A phenylalanine on one helix of the target, an endopeptidase from Burkholderiaceae, marked a largely helical site where aromatic and aliphatic side chains lay among charged ones. All structures and effects on binding described here were computed rather than measured.

Target sequence: MSDDFNPTDLNAIEEQRATQREQSRFDAAVELEDIRWLMSSKRGRRLMWRLLGDAGLYQQSFNGNTNWSIFNEGKRSIALRLTAQIHTIDNGAELYAQMANEAKVKEKPNG

Starting binder sequence: DEEVTEEDKKEFAEAAKENGLDLTPEQVQEALEAAEEDDDDEVHPAYQFIAWSIKLLIRLAKDADKEVRKALFRMLGREFVEKLRALLQ

The two are predicted to dock like this:
């Protein structure tokens, strides 16, 4: 059990695939509600902006190294999916613009 | 800010397990150590992804209250596990 990084049970894999499909639909709805909640405050928008930036929304994802490229494409795909989900919520485009604007206007530390 | 604690690794592993990936804190530590290797060309993408994911969550949760931290882990845990499964194929 301590080194079960690899799936070694075919039945468990098949069962997990079926569960994942159904749970993915439910989780998508829950995630959209979490995104709406997070985007509703300035603090939440700041956190999302940092998440999108760290995930490499604008970073190069390819350098000829297969492992590095796979890793970076994985990060960027998360940022792209979150961005798409943000645009799905009510006023998503306005909230995204507000988030980006707040990130550009962040102040230097108050003395 | 710079150090991943034992509690952080446990919390990350629990979030992965809740999303269907049986990951242990020891495996998280192995990924962190592998990602510290100075040759990213030889590091398996799953290890890099685990190390990145937990460091990101810690950085984001640093100023977060408990509810925000839980929402971040819930929202991101599914995405992380989905990608980890793809990387482990």
């Amino acid at each position: 059990m301590s080194d079960d990084f690899n799936p070694t049970d075919l039945n468990a894999i098949e069962e997990q695939r079926a569960t994942q499909r159904e749970q993915s639909r439910f989780d998508a709805a829950v995630e959209l509600e979490d995104i709406r909640w997070l985007m509703s405050s300035k603090r939440g928008r700041r956190l999302m902006w940092r998440l999108l930036g760290d995930a490499g929304l604008y970073q190069q994802s390819f350098n000829g190294n297969t492992n590095w490229s796979i890793f970076n494409e994985g990060k960027r795909s998360i940022a792209l999916r979150l961005t798409a989900q943000i645009h799905t919520i009510d006023n998503g485009a306005e909230l995204y613009a507000q988030m980006a604007n707040e990130a550009k206007v962040k102040e230097k530390p108050n003395g | 800010d710079e150090e991943v604690t034992e509690e952080d690794k446990k919390e990350f592993a629990e979030a992965a397990k809740e999303n269907g990936l049986d990951l242990t804190p020891e495996q998280v530590q192995e990924a962190l150590e592998a990602a510290e290797e100075d040759d990213d060309d030889e590091v398996h993408p799953a290890y890099q992804f685990i190390a990145w994911s937990i460091k990101l969550l810690i950085r984001l949760a640093k100023d977060a209250d408990k509810e925000v931290r839980k929402a971040l882990f819930r929202m991101l845990g599914r995405e992380f596990v989905e990608k980890l499964r793809a990387l482990l194929q």

Each mutant was made from, and compared with, the current lead, which was initially the starting binder.

When L76G was introduced, the predicted complex was weaker. Leu76, in binder helix 4, had rested against target Leu51, and the mutant could not be placed reliably on the target. Glycine may have both removed nonpolar packing and loosened the helix.

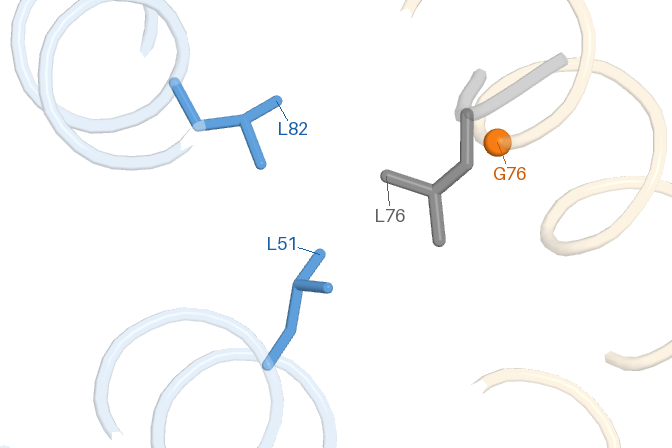
L76G is shown with target Leu51 and Leu82, the old side chain in gray, the new in orange and target residues in blue. Here and below, any dashes link polar atoms that lie close in one sampled model; some don't hold up in repeat predictions, and the text doesn't count them.

Relative to the current lead, E82I/K83E was predicted to bind better. In binder helix 4, Ile82 lay against target Arg81, whereas Glu82 had lacked a steady partner. Binder Glu83 gave up the lysine's hydrogen bond to target Ser77, kept Ile78, and gained Gly74 and a salt bridge to Arg81. The arginine plausibly suited both a nonpolar neighbor and an opposite charge. This mutant became the lead.

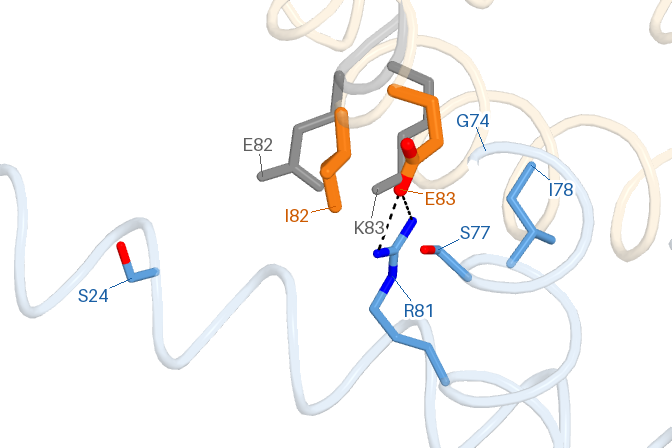
E82I/K83E is shown with target Gly74, Ser77, Ile78 and Arg81.

Introduced into the binder, Q48L/A71V improved the predicted affinity. Leu48, in binder helix 3, kept the glutamine's contact with target Phe71 and also reached Trp68. Binder Val71, in helix 4, met target Asp34, Trp37 and Leu38, as alanine had. Added nonpolar surface beside aromatic rings may have helped at either position, and both replacements were carried forward.

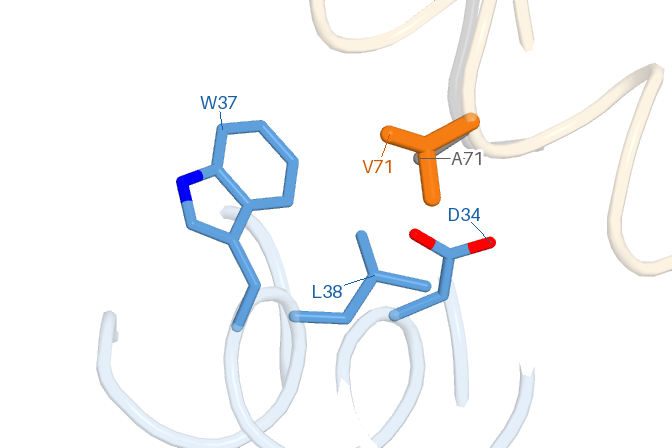
A71V is shown with target Asp34, Trp37 and Leu38.

With D41H/L72E/E83F, the modelled complex was far weaker. Binder loop residue His41 settled against target Asn65 and Trp68, but binder Phe83 kept only target Gly74, losing Ile78, and binder Asp63 lost its backbone hydrogen bond to target Arg43. Binder Glu72, like the leucine before it, only grazed target Leu47. A charge at this formerly nonpolar position may have disturbed helix 4, although no replacement was tested alone.

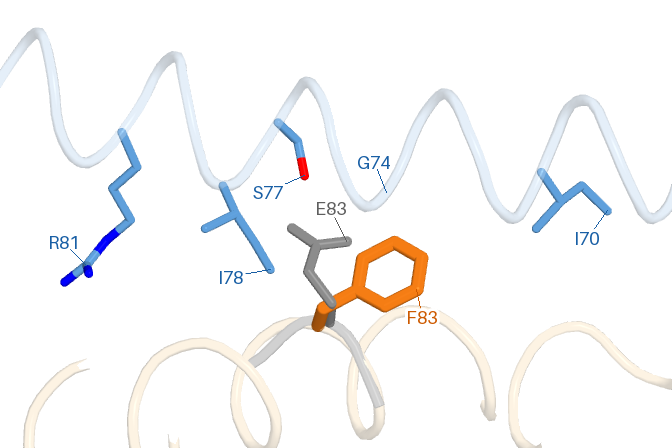
E83F is shown with target Ile70, Gly74, Ser77, Ile78 and Arg81.

Against the current lead, F49M gave better computed binding. Met49, in binder helix 3, retained target Phe71, Gly74 and Lys75 but no longer reached Ile78. Elsewhere, binder Glu79 ceased to sit near the like charge of target Glu31. The flexible side chain may have fitted the target helix more easily than the rigid ring. The replacement was kept.

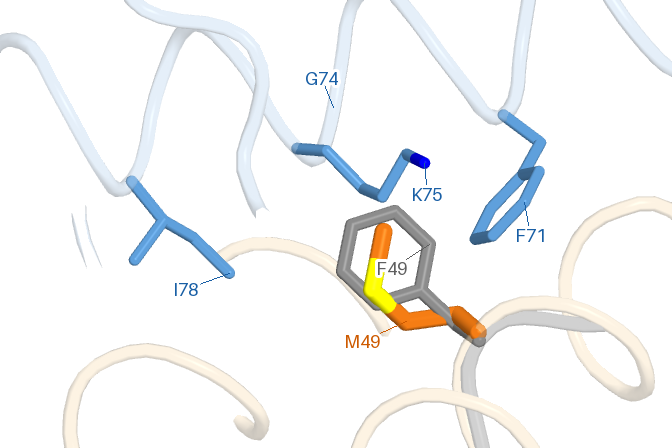
F49M is shown with target Phe71, Gly74, Lys75 and Ile78.

In the binder, V43A/M75L roughly conserved the predicted affinity, and the lead was unchanged. Binder loop position 43 bonded to target Asn67 through the backbone, which alanine could do as well as valine. In helix 4, binder Leu75 touched target Glu31 and Ile35, where methionine had spanned Ile35, Leu38, Met48 and Leu82. Gains elsewhere, including a backbone hydrogen bond between binder Glu42 and target Asn67, may have compensated.

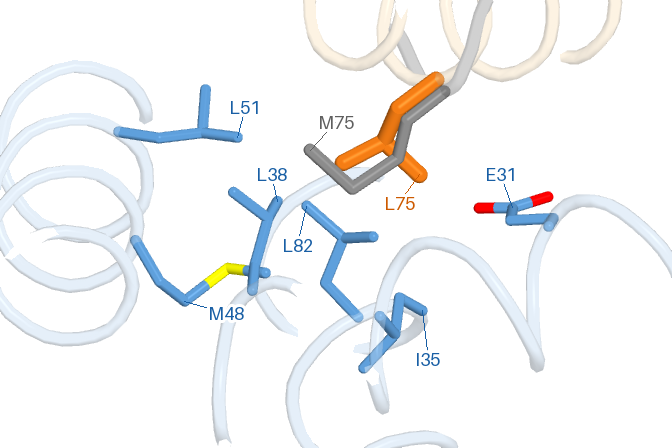
M75L is shown with target Glu31, Ile35, Leu38, Met48 and Leu82, the old binder overlaid on the new pose.

When L60G/E67R/V71A was introduced, the predicted complex was much weaker. Leu60, in binder helix 3, had covered target Leu47, Arg50 and Leu51, whereas glycine scarcely reached Leu47. Binder Arg67 stayed on target Trp37, while binder Ala71 exchanged that tryptophan for target Leu38. Binder Trp52 also lost its hydrogen bond to target Asp54. Removing the leucine was a plausible cause, though not separable from the other changes.

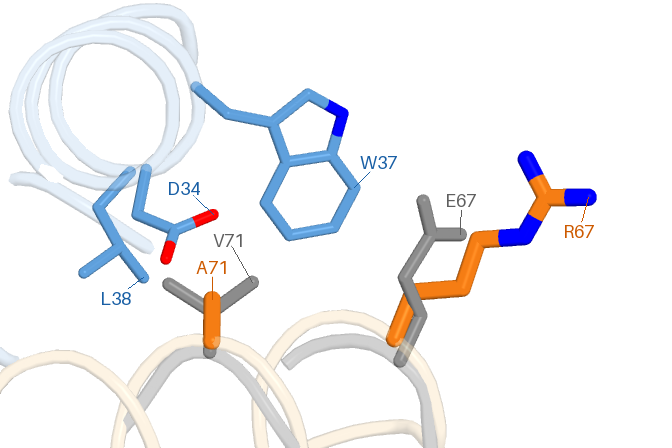
E67R/V71A is shown with target Asp34, Trp37 and Leu38, the old binder overlaid on the new pose.

Compared with the current lead, A61G was computed to be about equivalent and was not retained. Neither residue at this position of binder helix 3 made steady contact with the target.

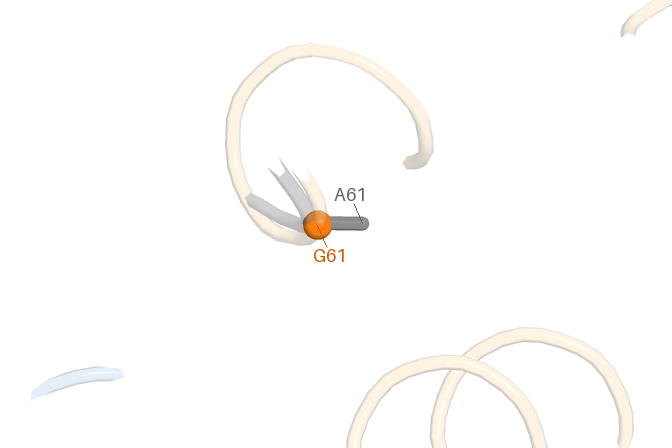
A61G is shown with the old binder overlaid on the new pose and no target residue near enough to draw.

Introduced alone, M75L left the predicted affinity about the same and was not adopted here. Binder Leu75 held target Ile35 and Leu82 but lost Leu38 and Met48. Binder Val71 picked up target Leu38, perhaps offsetting the leucine's shorter reach.

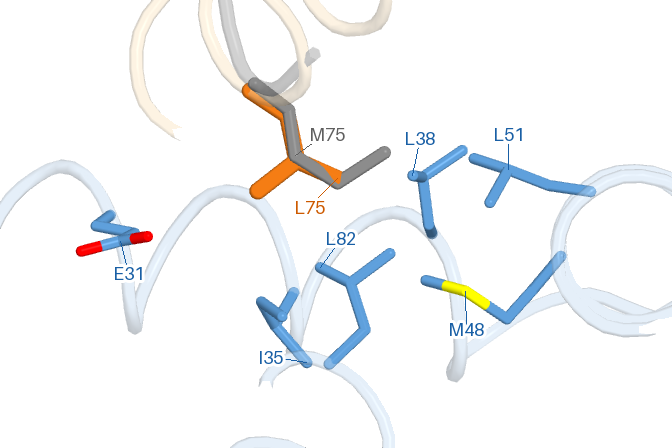
M75L is shown with target Glu31, Ile35, Leu38, Met48 and Leu82.

With D40T/W52V, the modelled complex was far weaker. Trp52, in binder helix 3, had hydrogen-bonded to target Asp54 and nestled among Ala55, Phe71, Lys75 and Ile78. Valine reached only target Phe62 and Phe71, and binder Pro45 and Leu48 lost target Phe71 and Trp68, respectively. Binder loop position 40 remained marginal to the interface, so loss of the large indole ring was the likelier cause.

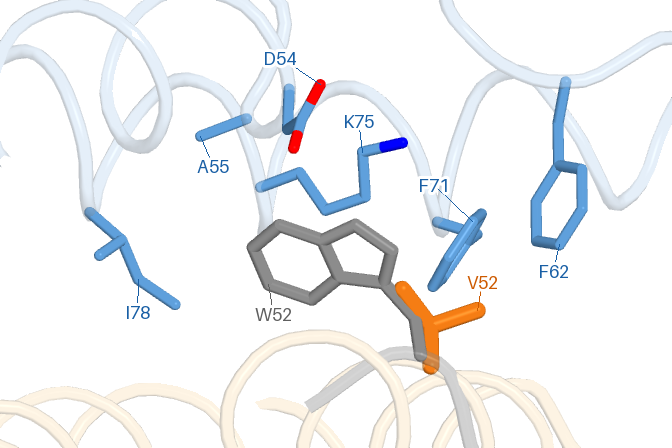
W52V is shown with target Asp54, Ala55, Phe62, Phe71, Lys75 and Ile78.

Relative to the current lead, W52M/V71N was predicted to bind far worse. No dependable arrangement of the complex emerged, so the new contacts were unknown. Methionine could not donate the hydrogen bond that binder Trp52 had made to target Asp54, and asparagine put a polar group where binder Val71 had met target Asp34 and Trp37. Either could have contributed.

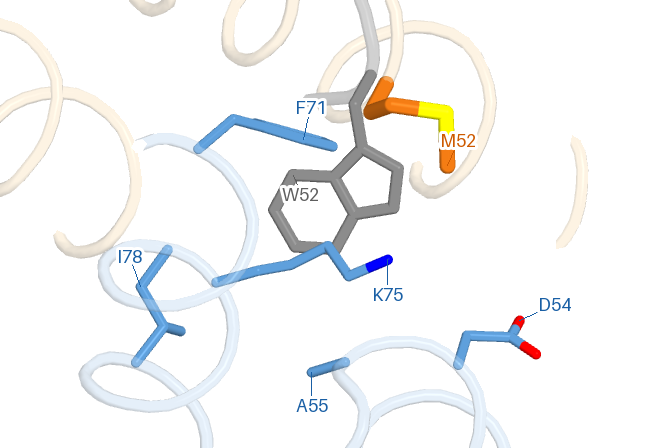
W52M is shown with target Asp54, Ala55, Phe71, Lys75 and Ile78.

Introduced into the binder, L60M/R74Y compromised the predicted affinity. Binder Met60 kept target Leu47 and Leu51 but lost Arg50. In helix 4, binder Tyr74 only brushed target Asp34, with which arginine had formed a salt bridge. The hydrogen bond from binder Trp52 to target Asp54 also disappeared, so poorer pairing with the target's acids may explain the result.

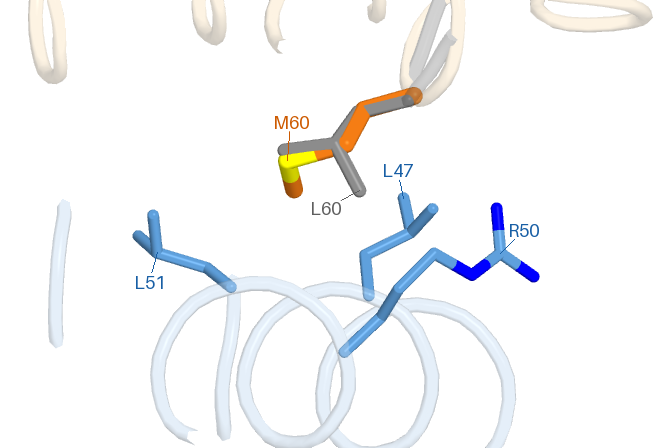
L60M is shown with target Leu47, Arg50 and Leu51.

When M75L/F80V/A86K was introduced into helix 4, the predicted complex was tighter, and this mutant became the lead. Binder Leu75 met target Glu31, Ile35 and Leu82, while binder Val80, like the phenylalanine, only skimmed target Ile78. Binder Lys86 approached the like charge of target Arg81, where alanine had made no steady contact. Binder Leu56 took over target Leu51 from binder Leu76. These mixed contacts did not explain the gain, but the neutrality of M75L alone pointed to the other replacements or the combination.

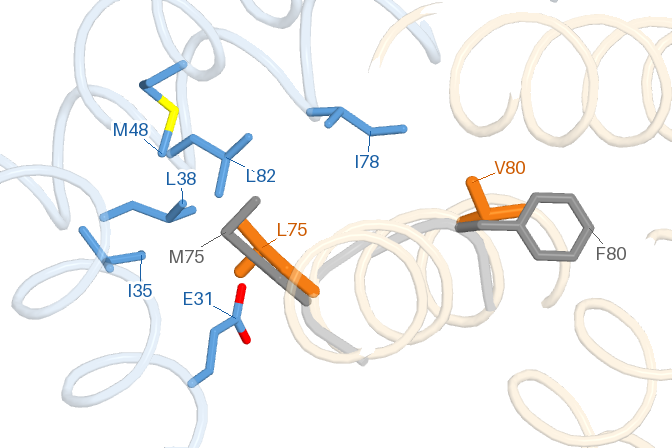
M75L/F80V is shown with target Glu31, Ile35, Ile78 and Leu82, the old binder overlaid on the new pose.

Against the current lead, V43A/L76M gave about equivalent computed binding and was set aside. Binder Ala43 preserved the backbone bond to target Asn67. Binder Met76 reached target Leu51, whereas leucine by then only grazed Ile78. Losses elsewhere, including the contact of binder Leu48 with target Trp68, may have cancelled any benefit.

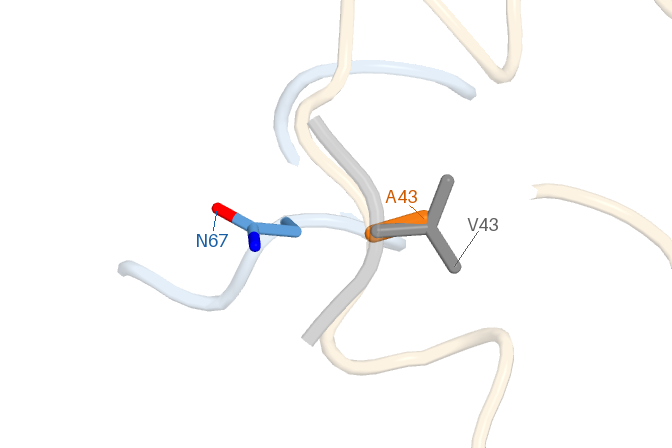
V43A is shown with target Asn67.

In the binder, V43A/Y47Q largely conserved the predicted affinity and was not carried forward. The backbone bond to target Asn67 again survived, and position 47 of binder helix 3 had no steady target partner as either tyrosine or glutamine.

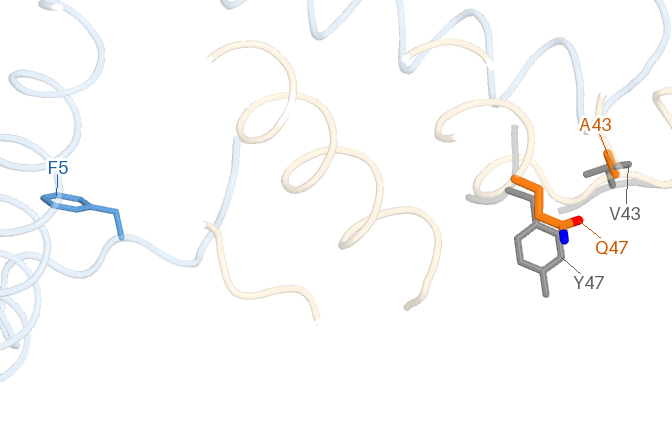
V43A/Y47Q is shown with target Phe5.

With V68G, the modelled complex was little different in strength, and the lead stood. Glycine in binder helix 4 surrendered most of the valine's contact with target Trp37. A new salt bridge from binder Asp63 to target Arg50, and contact between binder Leu72 and target Leu38, may have made up the difference.

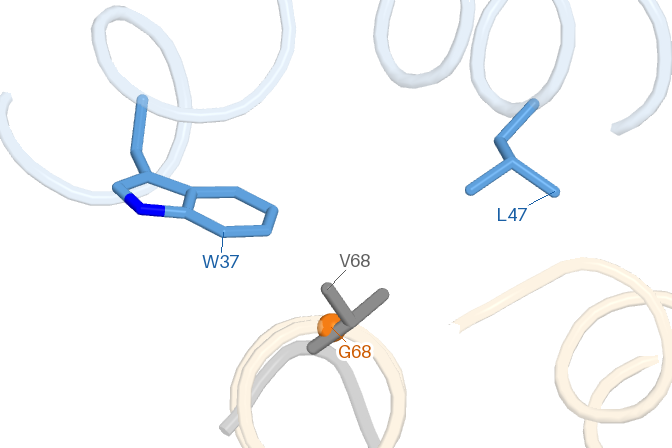
V68G is shown with target Trp37 and Leu47.

Compared with the current lead, L21E/E42K/I58V was predicted to bind about equally well and was not kept. Binder positions 21, in a loop, and 58, in helix 3, had no steady target contact before or after. Binder loop position 42 only brushed the uncharged target Asn67, which probably made its charge reversal unimportant.

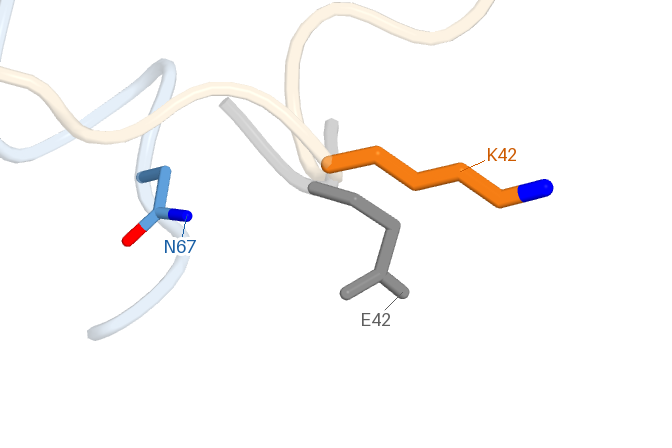
E42K is shown with target Asn67.

Introduced into the binder, N19A/K66P left the expected affinity about the same and was not adopted. Neither original residue had engaged the target steadily. Ala19, in binder helix 1, just reached target Asp27, and binder Pro66, in helix 4, stayed clear of the interface.

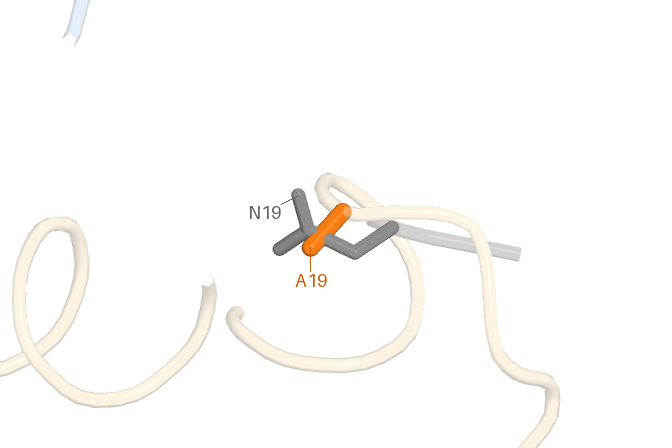
N19A is shown with no target residue near enough to draw.

The best design overall carried Q48L/F49M/A71V/M75L/F80V/E82I/K83E/A86K. It was predicted to bind far better than the starting binder, with a confidently modelled interface.

Final binder sequence: DEEVTEEDKKEFAEAAKENGLDLTPEQVQEALEAAEEDDDDEVHPAYLMIAWSIKLLIRLAKDADKEVRKVLFRLLGREVVIELRKLLQ

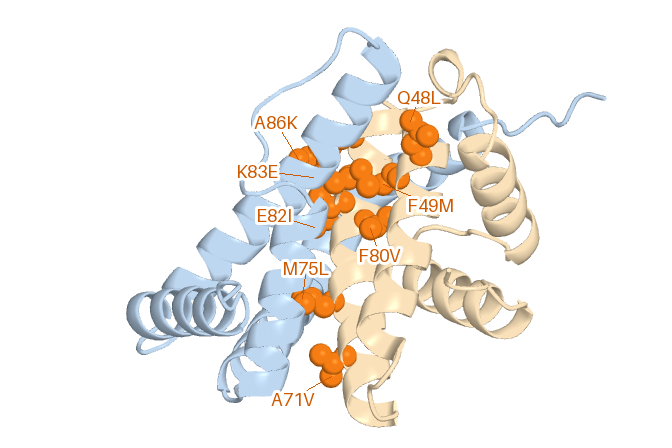
The whole final complex is shown with the target in pale blue, the binder in pale orange and side chains differing from the start as orange spheres.

Taken together, the predictions favored a nonpolar face on binder helices 3 and 4, bordered by complementary charges. In helix 3, this meant tryptophan at 52, between target Asp54, Phe71 and Ile78, flexible methionine at 49, leucine at 48 against target Trp68 and Phe71, and leucine at 60 over target Leu47 and Leu51. In helix 4, the favored design placed valine at 71 against target Trp37, accepted leucine or methionine at 75 and 76, paired arginine at 74 with target Asp34, and set isoleucine at 82 and glutamate at 83 beside target Arg81. Most of these preferences were inferred from combined replacements. Binder position 43 acted through its backbone and accepted valine or alanine. The predictions disfavored glycine at binder position 76, though it was tolerated at 61 and 68, as well as combinations that replaced binder Trp52, Leu60 or Arg74, or that included glutamate at 72 and phenylalanine at 83.